Interviewer: The target is small ribosomal subunit protein bS6.

Target sequence: MAKYEILYIIRPNIEEEAKNALVARFDSILTDNGATVVESKDWEKRRLAYEIQDFREGLYHVVNVEANDATALNEFDRLSKINGDILRHMIVKLDA

Starting binder: PPIIISPDEDGFDVVIEITSERIYKRIMKELRESDNPKLRDIADLIEFVYEKYGGGIVIKFRLN

Designer: Every structure and outcome here is a computational prediction, not a laboratory measurement.

Interviewer: What happens with I to M at position 42 and I to F at position 57 of the binder?

Designer: Computed binding goes down sharply. In helix 2, I42 only grazes target R88, whereas methionine rests against R88 and M90. In strand 3, F57 keeps isoleucine's contacts with target V92 and L94, but binder Y53 loses its hydrogen bond to target N64. The ring may crowd that area, though neither edit is isolated. The starting design remains the baseline.

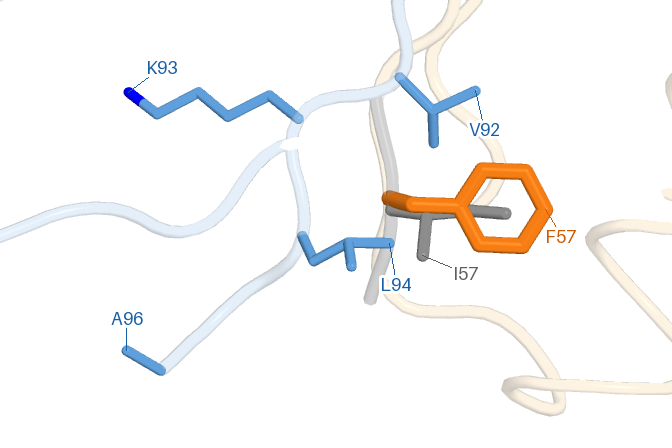
I to F at position 57 beside target V92, K93, L94 and A96, with the old side chain gray, the new one orange and target residues blue. These views use one predicted model apiece and draw its polar contacts as dashes; the text counts only contacts that most of the models share.

Interviewer: And V to I at position 58?

Designer: It ranks about the same, so valine stays. Either side chain at this strand 3 position touches target A96, and the backbone hydrogen bond to target K93 persists. Both residues branch close to the backbone, a shape that suits strands.

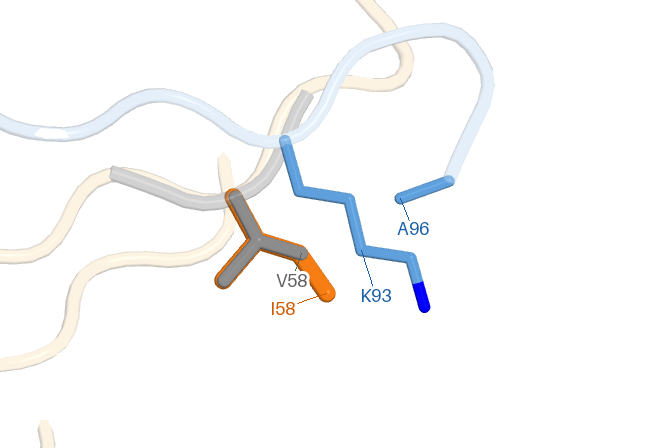
V to I at position 58, with target K93 and A96.

Interviewer: What about V to F at position 58?

Designer: That variant is predicted to bind much more weakly. The backbone still pairs with target K93, but position 58 loses contact with target A96, and binder G56 loses its backbone bond to A96. Binder V49 also leaves target L7. The ring probably fits poorly enough to disturb its surroundings.

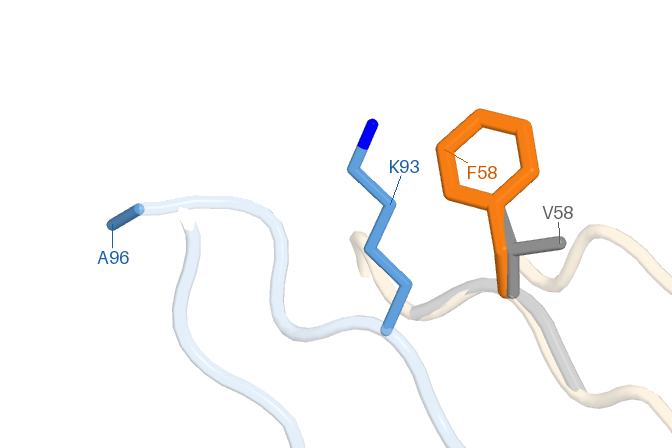
V to F at position 58, with target K93 and A96.

Interviewer: How does Y to E at position 53 fare?

Designer: It ranks far worse. The tyrosine, in helix 2, hydrogen-bonds to target E5 and N64 and lies against E5 and L94. Glutamate keeps the L94 contact but gives up those bonds and puts a negative charge beside E5. Repulsion likely adds to the cost of losing the ring.

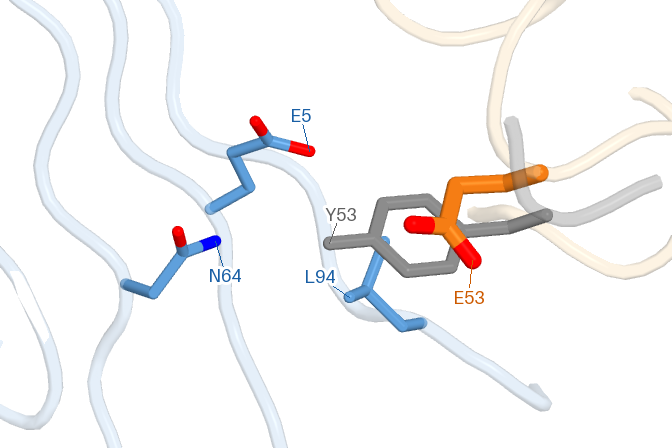
Y to E at position 53, with target E5, N64 and L94.

Interviewer: Suppose R to W at position 40 comes with K to R at position 52?

Designer: Computed binding is essentially unchanged, and neither helix 2 edit is kept. R40 has no consistent partner, while tryptophan reaches target A49. Arginine at 52 preserves lysine's positive charge and its salt bridge to target E5. The added contact brings no evident net gain.

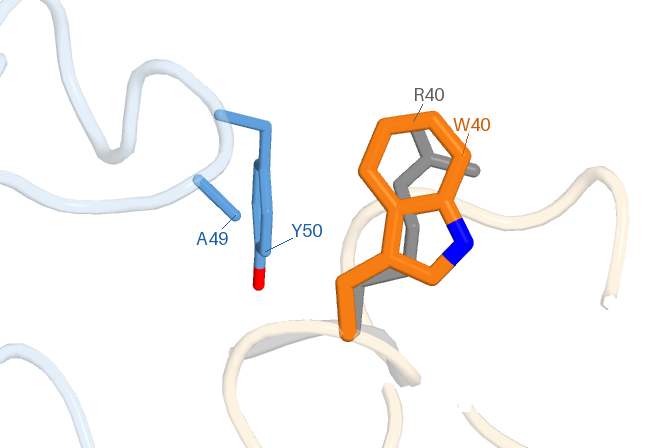
R to W at position 40, with target A49 and Y50.

Interviewer: What of D to E at position 41 with Y to R at position 53?

Designer: The pair ranks far worse, despite plausible chemistry. In helix 2, the longer E41 retains the salt bridge to target R88 and adds packing and a hydrogen bond with target Y50. R53 forms a salt bridge to target E5 and keeps tyrosine's links to N64 and L94. However, binder F48 and V49 both come away from target L7. That hydrophobic loss may outweigh the polar gains.

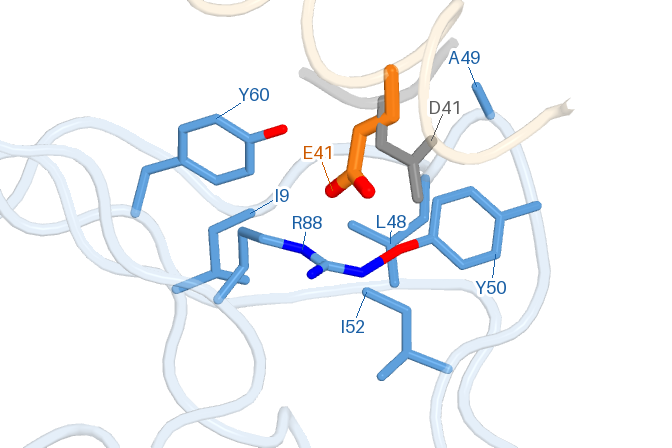
D to E at position 41, with target residues including Y50 and R88.

Interviewer: And I to V at position 46 with Y to H at position 53?

Designer: This variant ranks level with the baseline, which stays. The smaller V46, in helix 2, still reaches target M90. Histidine lacks tyrosine's bond to target N64, but still hydrogen-bonds to E5 and sits against E5 and L94, apparently covering much of the same role.

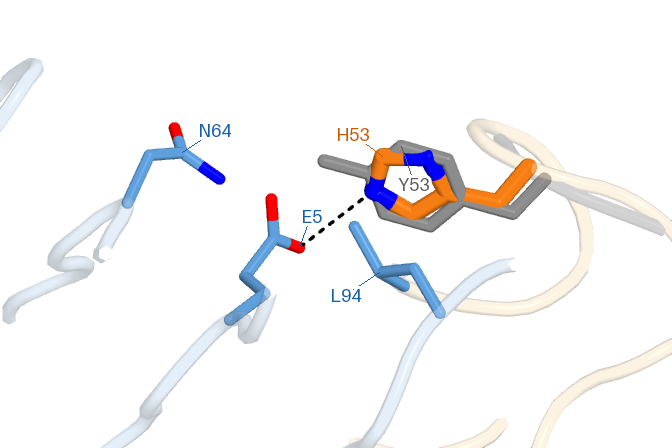
Y to H at position 53, with target E5, N64 and L94.

Interviewer: What follows from K to Y at position 52 and I to W at position 57?

Designer: Computed binding goes down steeply, and the binder can no longer be placed reliably, so its new contacts are unknown. The edits remove the charge that pairs with target E5 and put a bulky ring where isoleucine meets target V92 and L94. Either could be responsible.

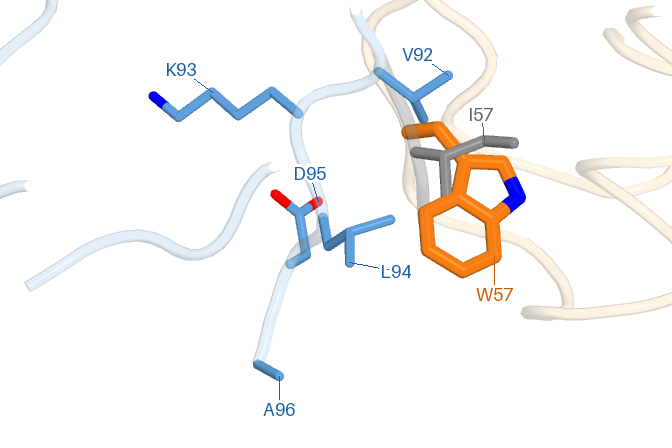
I to W at position 57, with target V92 through A96.

Interviewer: How about D to M at position 41?

Designer: The ranking hardly moves, and aspartate stays. Methionine trades the salt bridge to target R88 for packing against target I9, L48 and Y50, while binder K38 now has its positive charge near R88. Hydrophobic gains may roughly offset the poorer electrostatics.

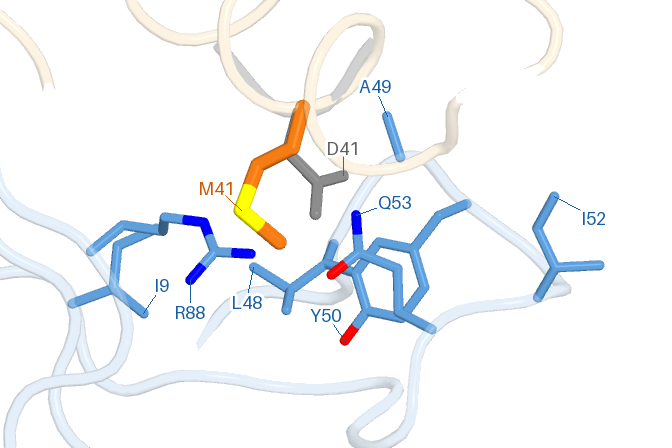
D to M at position 41, with target residues including I9, L48, Y50 and R88.

Interviewer: What do F to L at position 48 and I to K at position 59 do?

Designer: Together they are predicted to make the binder bind far more weakly, with no trustworthy arrangement of the complex. In the baseline, F48 in helix 2 covers target L7 and W43, and I59 in strand 3 meets target M90 and V92. Burying a charge there is probably costly, but losing the aromatic ring could matter too.

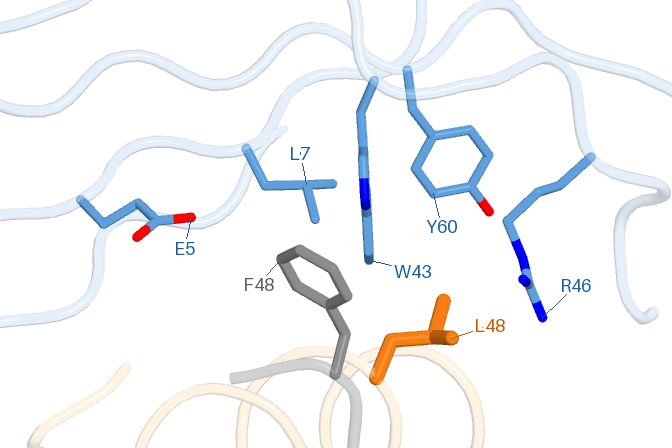
F to L at position 48, with target residues including L7 and W43.

Interviewer: And K to P at position 52?

Designer: It ranks far worse, and the binder's placement is again uncertain. Proline cannot make lysine's salt bridge to target E5. It also lacks the backbone amide hydrogen that helices rely on, so it may distort helix 2.

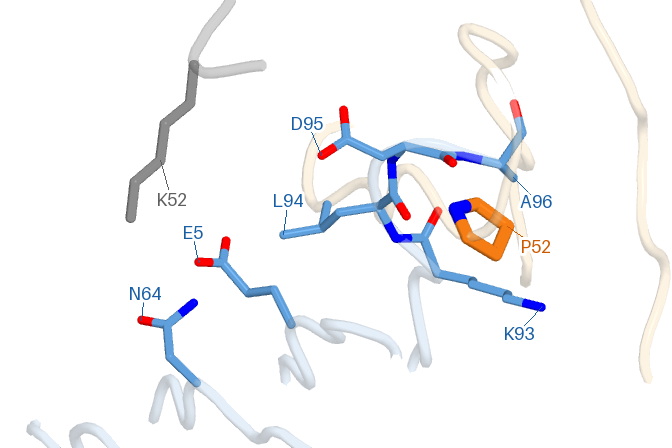
K to P at position 52, overlaid on the baseline's pose, with target residues including E5, N64 and L94.

Interviewer: What if I to V at position 46 is paired with V to I at position 58?

Designer: Computed binding holds steady, and neither edit is adopted. Position 46 still touches target M90, while 58 keeps its backbone bond to target K93 and its contact with A96. Both sites seem to tolerate exchanges between these similar branched residues.

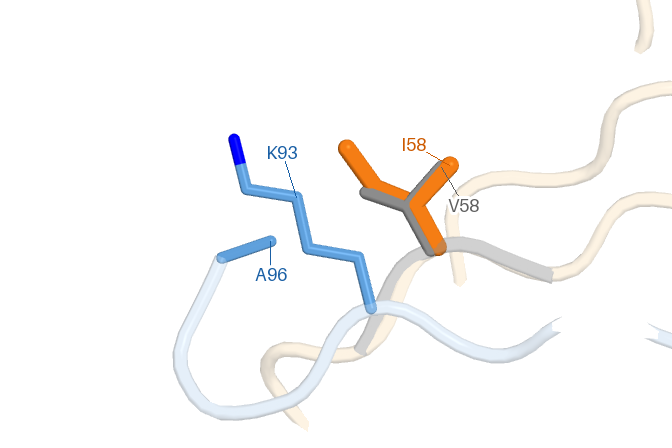
V to I at position 58, with target K93 and A96.

Interviewer: How about F to L at position 48 with K to Y at position 52?

Designer: Computed binding goes down a long way. L48 keeps target W43 but loses L7, and Y52 finds no lasting partner to replace the salt bridge to target E5. Binder L45 also leaves target Y60, and binder V49 loses target L7 while gaining M90. The helix appears to sit differently, though I cannot assign that to one edit.

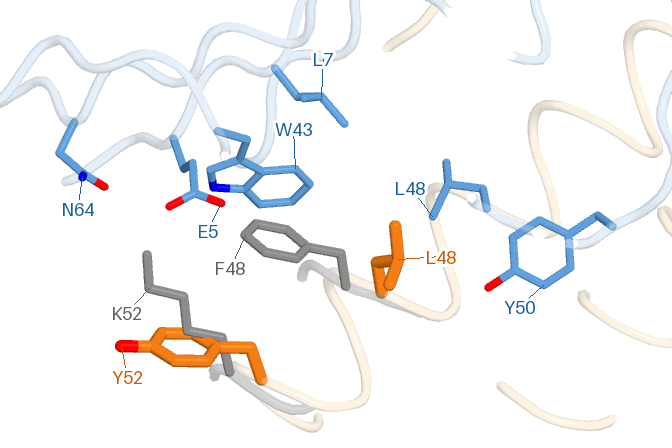
F to L at position 48 and K to Y at position 52, with target residues including E5, L7 and W43.

Interviewer: What does V to H at position 58 give?

Designer: It is predicted to bind more weakly. The backbone bond to target K93 survives, but the contact with A96 disappears. Since phenylalanine also loses that contact and isoleucine keeps it, this site seems to prefer a branched aliphatic side chain to a ring.

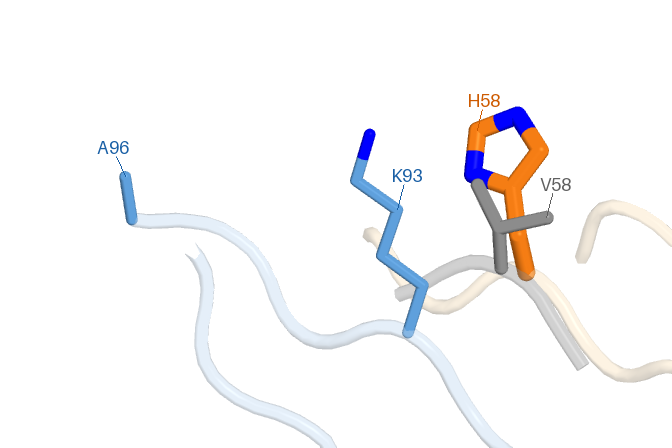
V to H at position 58, with target K93 and A96.

Interviewer: And Y to H at position 53 by itself?

Designer: It ranks better and becomes the baseline. Histidine keeps the hydrogen bond to target E5 and the packing against E5 and L94, while dropping the bond to N64. Binder V49 gains contact with target M90, and binder K52 now also leans against E5. The smaller ring may let the helix settle more snugly. Its neutral showing alongside valine at 46 suggests that valine offsets the gain, although the contacts do not show how.

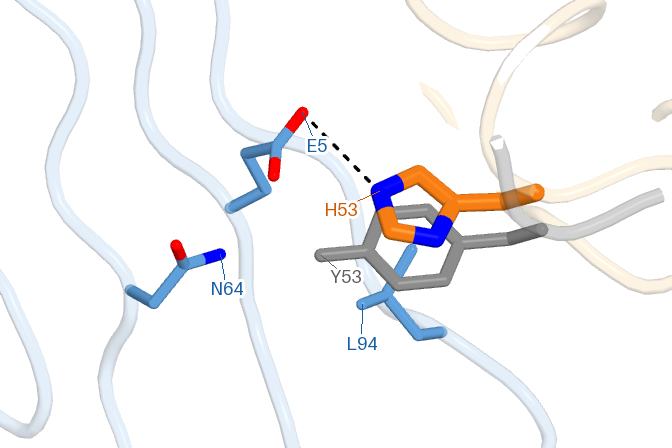
Y to H at position 53, with target E5, N64 and L94.

Interviewer: On that baseline, what about L to Y at position 45 and K to D at position 52?

Designer: Computed binding goes down. In helix 2, L45 touches target Y60 and M90. Tyrosine keeps M90, contacts target L7 and W43, and hydrogen-bonds to E5, while D52 loses lysine's hold on E5. Binder D44 gains a salt bridge to target R46, and binder F48 meets target K45. However, binder F48 and V49 both lose target L7, and V49 loses M90. The new contacts apparently fail to repay these losses.

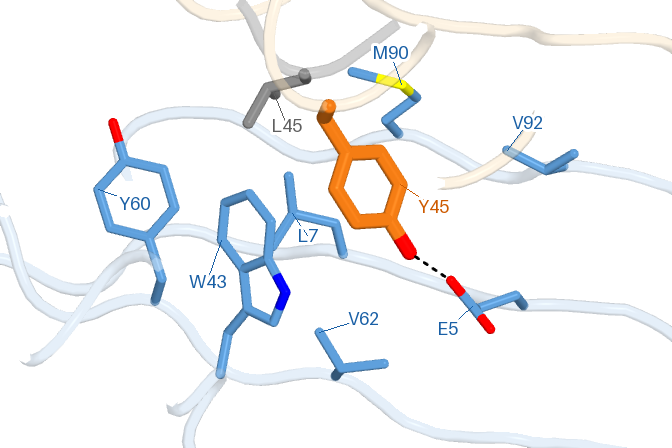
L to Y at position 45, with target residues including E5, L7, W43, Y60 and M90.

Interviewer: What comes of F to M at position 61?

Designer: The variant ranks worse. Both side chains reach target M90 from strand 3, but other contacts shift. Binder D41 gains target Y50, while target R88 gains packing from binder L45 and a backbone hydrogen bond with binder R62. Meanwhile, binder K38 leaves R88 and binder V49 leaves target L7. The rigid ring may brace the interface better than flexible methionine.

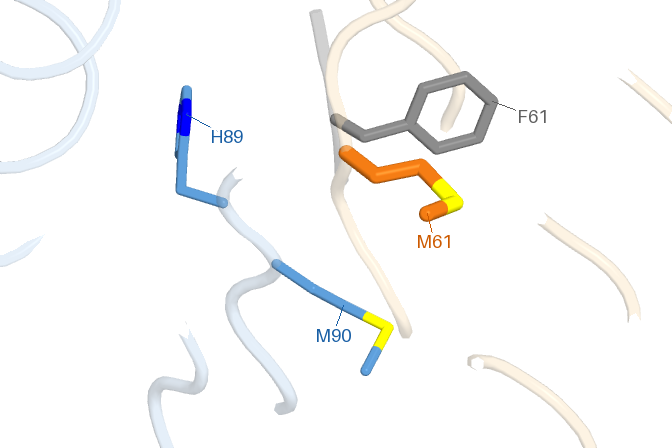
F to M at position 61, with target H89 and M90.

Interviewer: And K to E at position 38 with R to H at position 62?

Designer: This variant is predicted to bind more tightly, so both edits join the baseline. E38, in helix 2, rests against target R88 as lysine does. H62, in strand 3, keeps arginine's contact with target K81 without the clash of positive charges, and binder D8, in a loop, gains a salt bridge to K81. Less positive charge near these basic residues probably helps, but neither edit can take the credit alone.

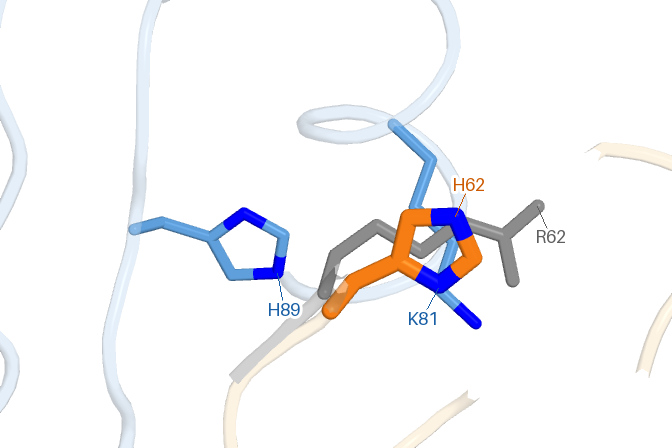
R to H at position 62, with target K81 and H89.

Interviewer: Which design is best overall?

Designer: The one carrying K to E at position 38, Y to H at position 53 and R to H at position 62. It ranks far better than the start, and its interface is predicted with confidence.

Final binder: PPIIISPDEDGFDVVIEITSERIYKRIMKELRESDNPELRDIADLIEFVYEKHGGGIVIKFHLN

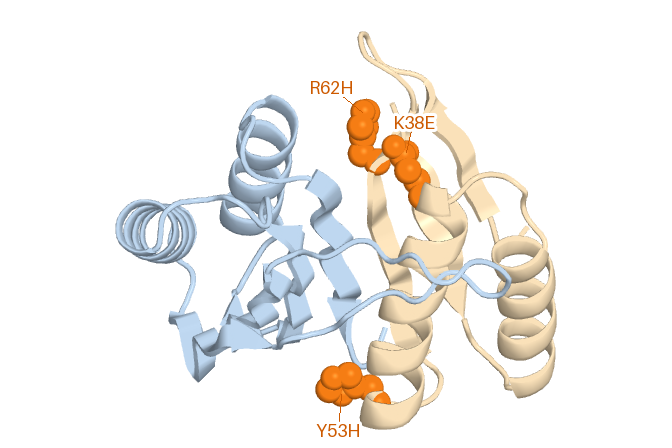
The whole final complex, with the target pale blue, the binder pale orange and side chains that differ from the start as orange spheres.

Interviewer: What does this target want from a binder?

Designer: The predictions favor a strand that pairs with the target's backbone, through binder G56, V58 and K60, beside a helix with a hydrophobic face. Binder L45, I46, F48 and V49, together with I57, I59 and F61, cover target L7, W43, Y60, M90, V92 and L94. Valine or isoleucine suits 58, and phenylalanine outranks methionine at 61. Contact with target L7 looks worth preserving, since many lower-ranked variants lose some of it.

Around that core, they favor a positive side chain at 52 and histidine at 53, both facing target E5. Near target K81 and R88, the preferred design has acidic D8, D13, E38 and D41 and a largely neutral H62, though 41 also accepts methionine.

They disfavor rings at 58, glutamate at 53 and proline at 52. Large aromatics at 57, lysine at 59 and leucine at 48 also look risky, although that evidence comes only from paired edits.